The starting design was a 76-residue minibinder built from β-strands and a helix, and it had no reliably predicted position on its target, a germin-like protein from lamiids. All structures and binding effects described here were computed, and none has been tested by experiment.

Target sequence: MYGLNTLGVSLVRADFEPKGLIPLHTHPRATELITVLEGTIYAGFLLPAENIFKSRLFSKILKPGDVFVVPQGLVHFQYNVGRTNATILASFNSQNSGFVMIPNIIFASDPPILDDVLAKGFQLNKKVIQQLRKKFA

Starting binder sequence: GLEIELEVRRRGDRVEVEVRLEDDGDEYEAEAEVPPELAPLALALLVALLLREAGYDPFDFDWRREGDSVVVERRS

This is the structural model for those sequences.
Amino acid sequence: MYGLNTLGVSLVRADFEPKGLIPLHTHPRATELITVLEGTIYAGFLLPAENIFKSRLFSKILKPGDVFVVPQGLVHFQYNVGRTNATILASFNSQNSGFVMIPNIIFASDPPILDDVLAKGFQLNKKVIQQLRKKFA
Amino acid sequence: GLEIELEVRRRGDRVEVEVRLEDDGDEYEAEAEVPPELAPLALALLVALLLREAGYDPFDFDWRREGDSVVVERRS
Repeated sequence: MYGLNTLGVSLVRADFEPKGLIPLHTHPRATELITVLEGTIYAGFLLPAENIFKSRLFSKILKPGDVFVVPQGLVHFQYNVGRTNATILASFNSQNSGFVMIPNIIFASDPPILDDVLAKGFQLNKKVIQQLRKKFA
Repeated sequence: GLEIELEVRRRGDRVEVEVRLEDDGDEYEAEAEVPPELAPLALALLVALLLREAGYDPFDFDWRREGDSVVVERRS
């Protein structure tokens, strides 16, 4: 792993076909500020709720010029809800924000998490867990 | 040529960030009011937006943070 040697700023462009999705993920080392250049993006992040078994979703339908903040480390997503291509521009307060895709770290870990742990945790039978592993393999 | 000016002003518990870009006589400007810790991110986005409006690709530039501001340099 190569780490950048400065506390900096970085920019990322993401292009989405209609119904294109950046799934639930985190940036462990940066806050993200997003603006839409073109199209319509549904974006949101999750916070813990007072009830530890629930969460709060803060989300917005973003149009060109709208701005959205994802605080460092929070699980979030972006999804093109429009009928045309969409483009976002994002800035990060680090040149090494990190990228952790949630479904992948759960179902595609090496070595795999025991089936019993995932099945019990998600309240699913083991066959469903095995199918999910294959989808993310 | 291309000139970019950045400004950060405190407005109570928030800051106002402003970017002015001039390209061969054409002028562009944008501003935002954000919490102070977001000033560099907001400046970076505003500069990138104005560069696109002026016909440049923001990714042809190098970007770095300096305090509450950013420095942008065109890559040859």

## Variant 1: L41V/A44R/L45R

The first variant shortened L41 to valine and placed arginines at positions 44 and 45, all in the binder's helix. The old residues had no dependable target contacts. According to the structural model, the mutations decreased binding. The binder still found no definite position, so contacts could not explain the decline, and the starting design was kept.

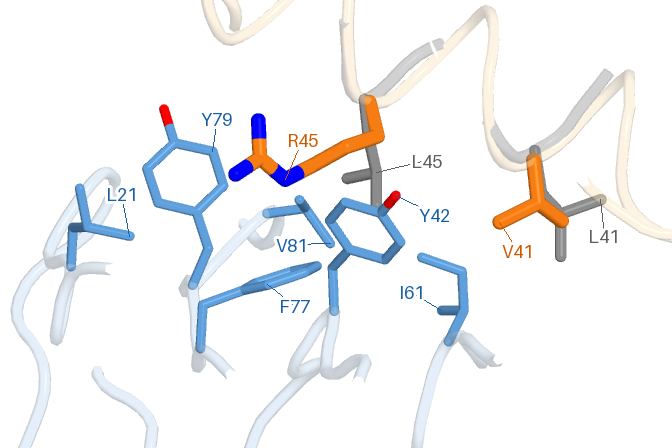
L45R and L41V near target L21, Y42, F77 and Y79, with the old binder laid onto the new pose, old side chains gray, new ones orange and target residues blue. Here and below, any dashes link polar atoms that lie close in one sampled model; the discussion ignores those that don't recur across predictions.

## Variant 2: L38V/L41S/R65A

Three side chains of the unplaced starting design were made smaller: L38 in the loop before the helix, L41 in the helix and R65 in the fourth strand. Predicted binding surpassed that of the starting design, and this variant became the best design so far.

The binder now settled against the target's strands and neighboring loops. V38 lay against target T31 and L33. S41 packed against target S91, F92 and N93, with a backbone hydrogen bond to S91, while A65 met target L7 and G8. Removing bulk may have let the two surfaces approach closely, although no single mutation could be credited.

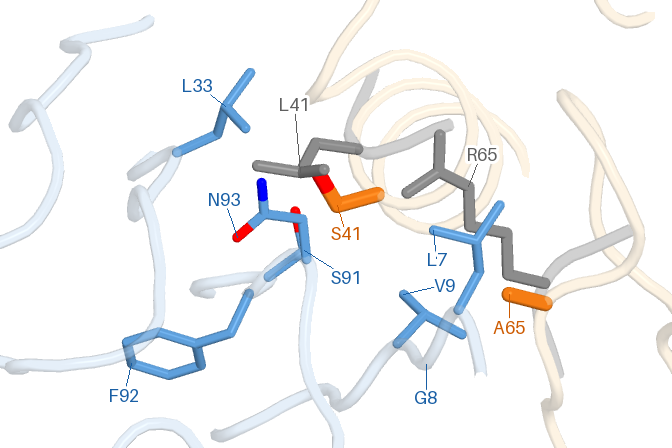
L41S and R65A with target L7, G8, S91, F92 and N93.

## Variant 3: P40A/W63Y

Binder P40, early in the helix, only grazed target V9, and W63 in the fourth strand rested on target L11. With alanine and tyrosine in their places, predicted affinity increased, and both mutations were carried forward.

The new residues kept the same partners. Elsewhere, binder V38 gained contact with target N93, and A65 lost target L7. A smaller aromatic ring or a less constrained helix backbone could have adjusted the fit, but the two effects were not separated.

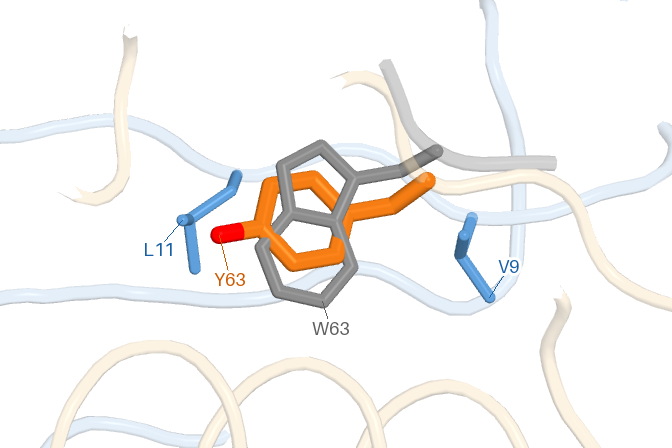
W63Y with target V9 and L11.

## Variant 4: V38W

The binder's loop residue V38, which touched target T31, L33 and N93, was enlarged to tryptophan. According to the model, this greatly decreased binding, and valine was retained. The complex no longer had a well-defined arrangement. The indole ring was probably too large for a space that accommodated valine.

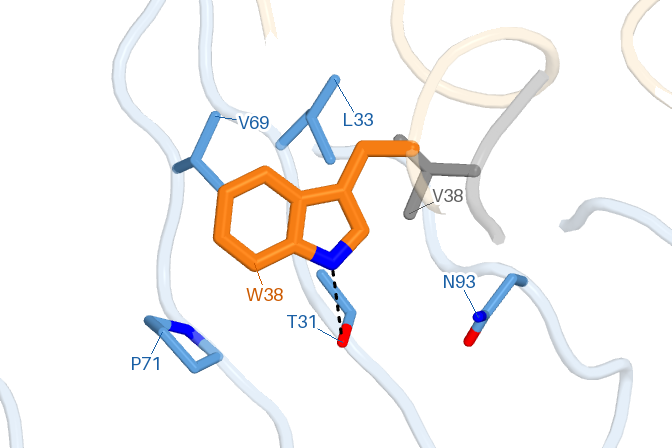
V38W with target T31, L33, V69, P71 and N93.

## Variant 5: V38D

The same valine, set against target T31, L33 and N93, was next changed to aspartate. Predicted binding trailed far behind that of the best design so far, and the mutation was dropped. Again the binder could not be placed reliably. Aspartate is close to valine in size, so the likely cost was moving a charge out of water and against the nonpolar target L33.

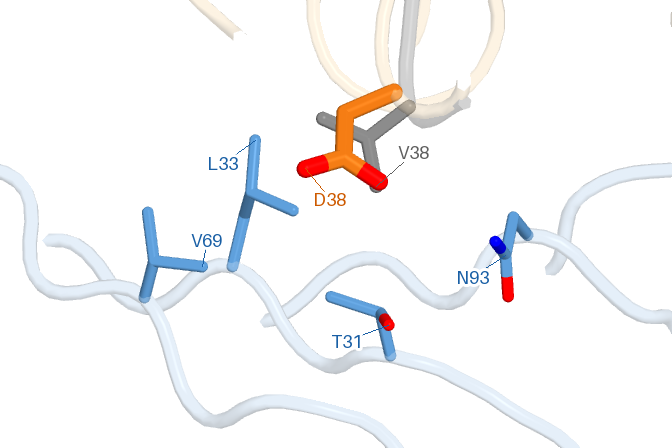
V38D with target T31, L33, V69 and N93.

## Variant 6: E37R/S41H/L45I

Binder E37, in the loop, made a backbone hydrogen bond to target N93. In the helix, S41 sat against target S91, F92 and N93, and L45 against target T35, L89 and S91. With arginine, histidine and isoleucine at these positions, predicted affinity fell sharply, and the variant was discarded.

The binding mode became uncertain. Histidine may have crowded the target, or the β-branched isoleucine may have fitted differently from leucine, but the charge reversal at position 37 could also have contributed.

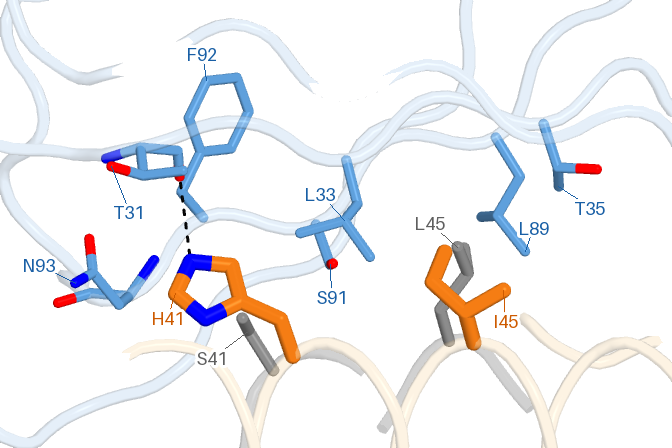
S41H and L45I with target T35, L89, S91, F92 and N93.

## Variant 7: A40L/A48M/R52Q

These mutations ran along the binder's helix, where A40 brushed target V9, A48 lay against target L11 and R52 against target L37. The model predicted a large decrease in binding, so none was kept. No dependable placement remained. Enlarging two alanines may have pushed the helix away from the target, though the loss of arginine could not be excluded as a cause.

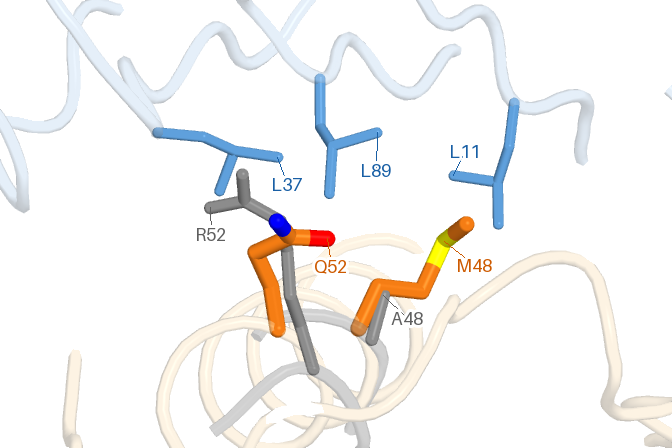
A48M and R52Q with target L11, L37 and L89.

## Variant 8: A42E

Binder A42, a helix residue in light contact with target L33 and S91, became glutamate. Computed binding fell far short of the best design so far, and alanine stayed. This mutation alone left the binder without a settled position. Even a lightly touching residue can have little room around it, and a longer, charged side chain probably fitted poorly beside target L33.

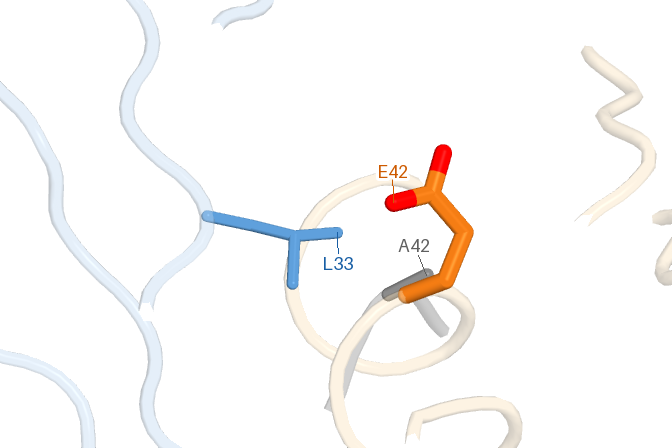
A42E with target L33.

## Variant 9: Y63H/A65L

In the binder's fourth strand, Y63 covered target L11 and A65 lay against target G8. When they became histidine and leucine, predicted affinity dropped steeply, and the pair was rejected. The model lost its defined binding mode. Histidine offers a smaller, more polar ring to a leucine, while leucine needs more room than alanine beside a glycine backbone, and either could have been responsible.

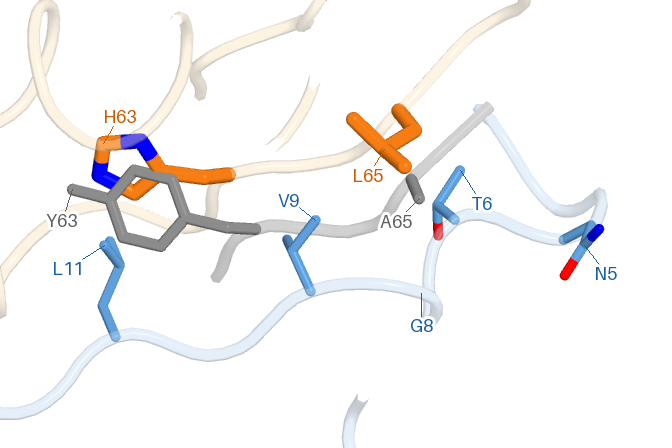
A65L and Y63H with target G8, V9 and L11.

## Variant 10: S41P

Binder S41, which packed against target S91, F92 and N93 and hydrogen-bonded to S91 through the backbone, was changed to proline. According to the model, binding decreased, and serine was retained.

The binder nevertheless stayed in place. P41 preserved those contacts, including the hydrogen bond, and added target L33, but binder V38 lost target N93. The bond evidently did not need the serine hydroxyl. The proline ring may instead have nudged the preceding loop out of its preferred fit.

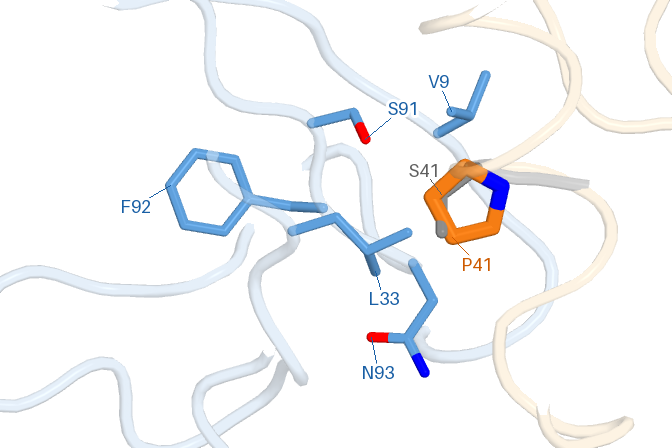
S41P with target L33, S91, F92 and N93.

## Variant 11: V38Y/A40Y

Tyrosines replaced binder V38, which contacted target T31, L33 and N93, and binder A40, which skimmed target V9. Predicted binding lagged far behind that of the best design so far, and neither was adopted. The binder's position became indeterminate. This agreed with the crowding inferred for V38W, although the second tyrosine may have added to the effect.

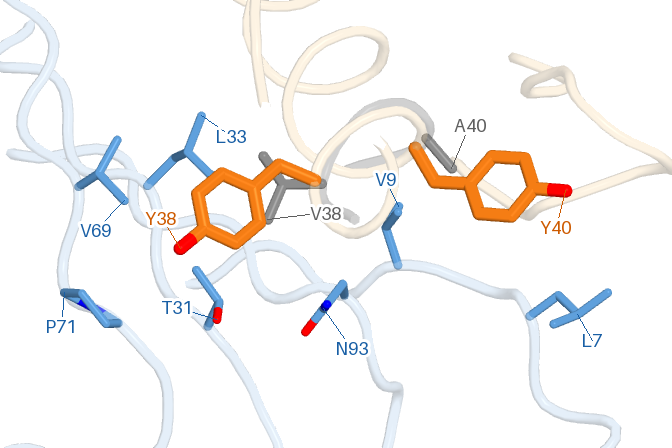
V38Y and A40Y with target V9, T31, L33 and N93.

## Variant 12: S41L

Binder S41, seated on target S91, F92 and N93, was returned to the leucine of the starting design. Predicted affinity decreased, so serine again stayed.

L41 kept the backbone hydrogen bond and its packing against target S91 and F92, and it reached target T31 and L33 while leaving N93. Binder Y63 gained target V9. However, binder E37 lost its hydrogen bond to target N93, and V38 lost target T31 and N93. As with proline, a bulkier residue seemed to make its own contacts at the loop's expense. This reversion isolated a predicted benefit of serine, but the binder remained docked, so L41S alone probably did not account for variant 2.

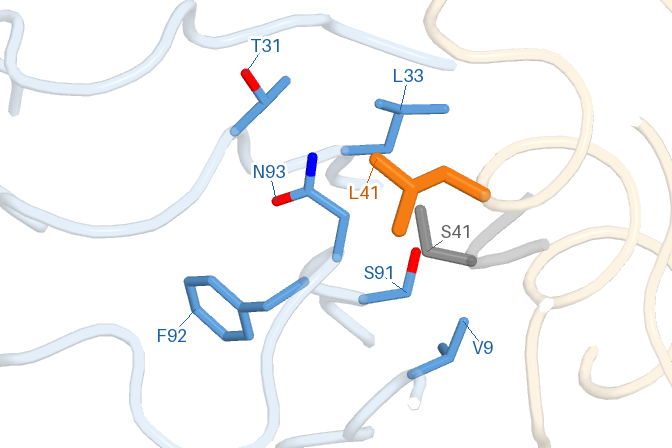
S41L with target T31, L33, S91, F92 and N93.

## Variant 13: A42S/F59Y

Each mutation added a hydroxyl group to the binder. A42 lightly touched target L33 and S91, while F59, in the loop after the helix, nestled among target L11, V12, R13 and L89. The model predicted much weaker binding, and the variant was set aside. No reliable complex emerged. Either hydroxyl might have been buried against a leucine without a hydrogen-bonding partner.

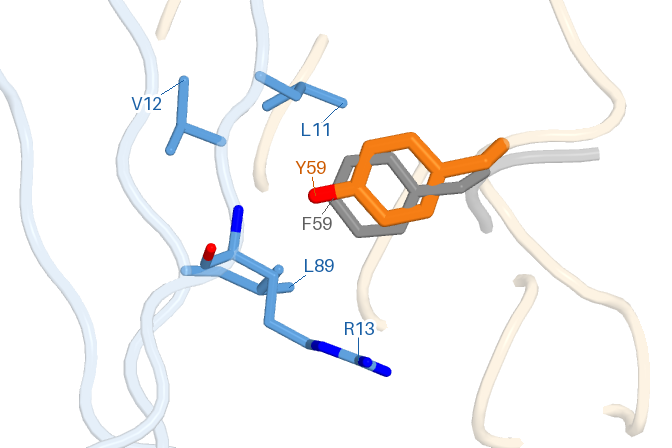
F59Y with target L11, V12, R13 and L89.

## Variant 14: L43Q

Binder L43, a helix residue with no consistent target contact, was replaced by the polar glutamine. Predicted binding exceeded that of the best design so far, and Q43 was carried forward.

Glutamine made no lasting contact either, but nearby L45 of the binder now also packed against target A90. The effect was presumably indirect, perhaps a small change in how the helix was seated.

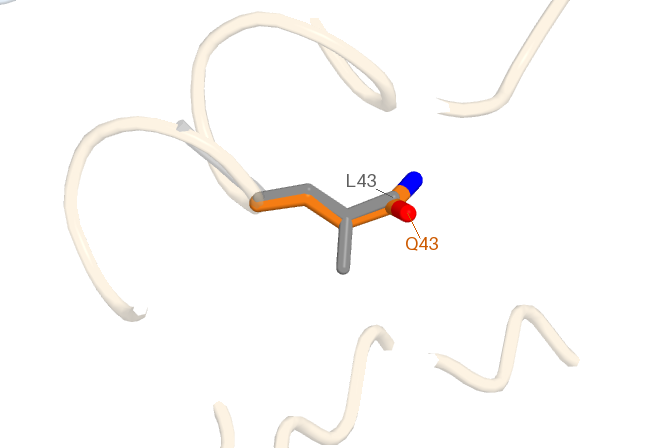
L43Q, with no target residue close enough to be drawn.

## Variant 15: L49V/E53R

Toward the end of the binder's helix, L49 rested on target T35, and E53 had no regular partner on the target. With valine and arginine in their places, predicted affinity increased, and this became the best design so far.

V49 only lightly touched target T35, L37 and L89, and R53 found no stable contact. The shorter valine may have let the helix lie more comfortably, but the contacts did not explain the gain or show which mutation produced it.

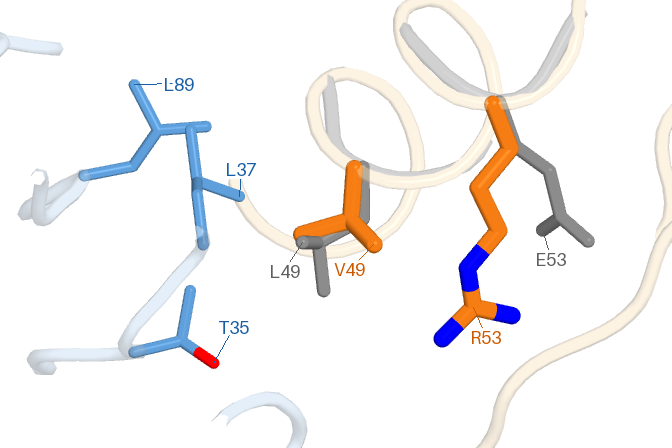
L49V and E53R with target T35, L37 and L89.

## Variant 16: V34T/A40L

Binder V34, in the third strand, grazed target L33, and A40 in the helix grazed target V9. According to the model, changing them to threonine and leucine greatly decreased binding, and both were dropped.

The binder remained docked, with S41 packing against target S91. L40 still only brushed target V9, while T34 and V38 both lost touch with target L33. Poorer coverage of that leucine was a plausible cause. A40L had also been part of variant 7, but it was never tested alone.

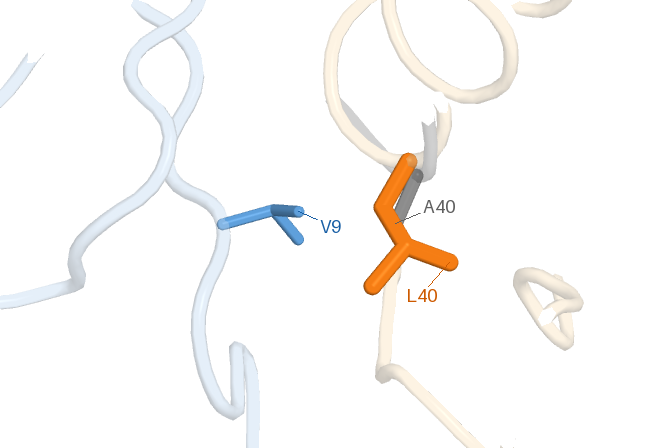
A40L with target V9.

## Variant 17: V47I

Binder V47, a helix residue without a persistent target contact, was lengthened to isoleucine. Predicted binding resembled that of the best design so far, and valine was kept. I47 also stayed clear of the target, as might be expected for a conservative change outside the interface.

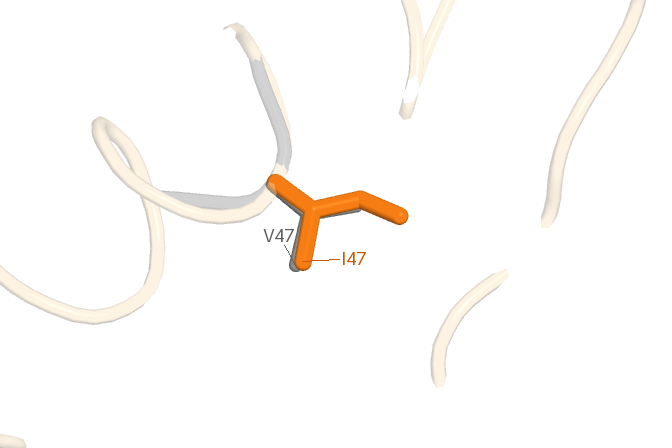
V47I, with no target residue close enough to be drawn.

## The final design

Variant 15 was the best overall, carrying L38V/P40A/L41S/L43Q/L49V/E53R/W63Y/R65A. It had a confidently modeled interface and was predicted to bind far better than the starting design.

Final binder sequence: GLEIELEVRRRGDRVEVEVRLEDDGDEYEAEAEVPPEVAASAQALLVAVLLRRAGYDPFDFDYRAEGDSVVVERRS

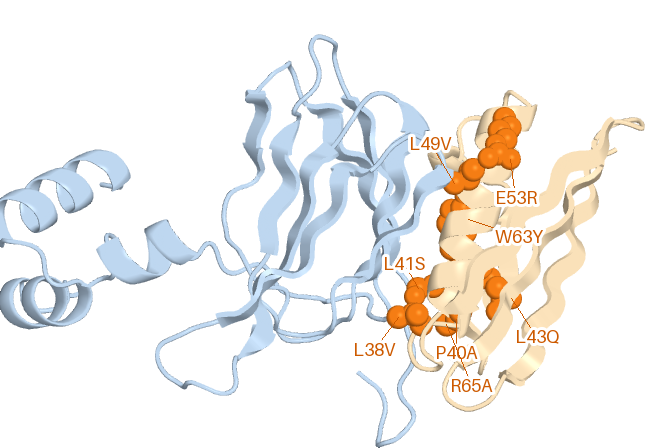
The final complex, with the target pale blue, the binder pale orange and side chains that differ from the start shown as orange spheres.

The predictions favored a close fit of compact side chains against the target's largely nonpolar strands. In the binder's loop, P35 met target V69, E37 made a backbone hydrogen bond to target N93, and a small, nonpolar V38 covered target T31, L33 and N93. Serine was preferred to proline or leucine at position 41, beside target S91, F92 and N93.

Larger hydrophobic residues served farther along the binder. L45 spanned target L33, T35, L89, A90 and S91, and F59 lay among target L11, V12, R13 and L89. Y63 and the small A48 also covered target L11, while A65 fitted against target G8. R52 packed against target L37, though it sat near the like charge of target R13. These preferences rested on contacts and combined mutations, so they were less certain.

The predictions argued most clearly against a large ring or a negative charge at binder position 38, glutamate at 42 and added bulk at 41. More tentatively, they disfavored enlarging positions 40, 48 and 65 or adding polarity at 34, 59 and 63.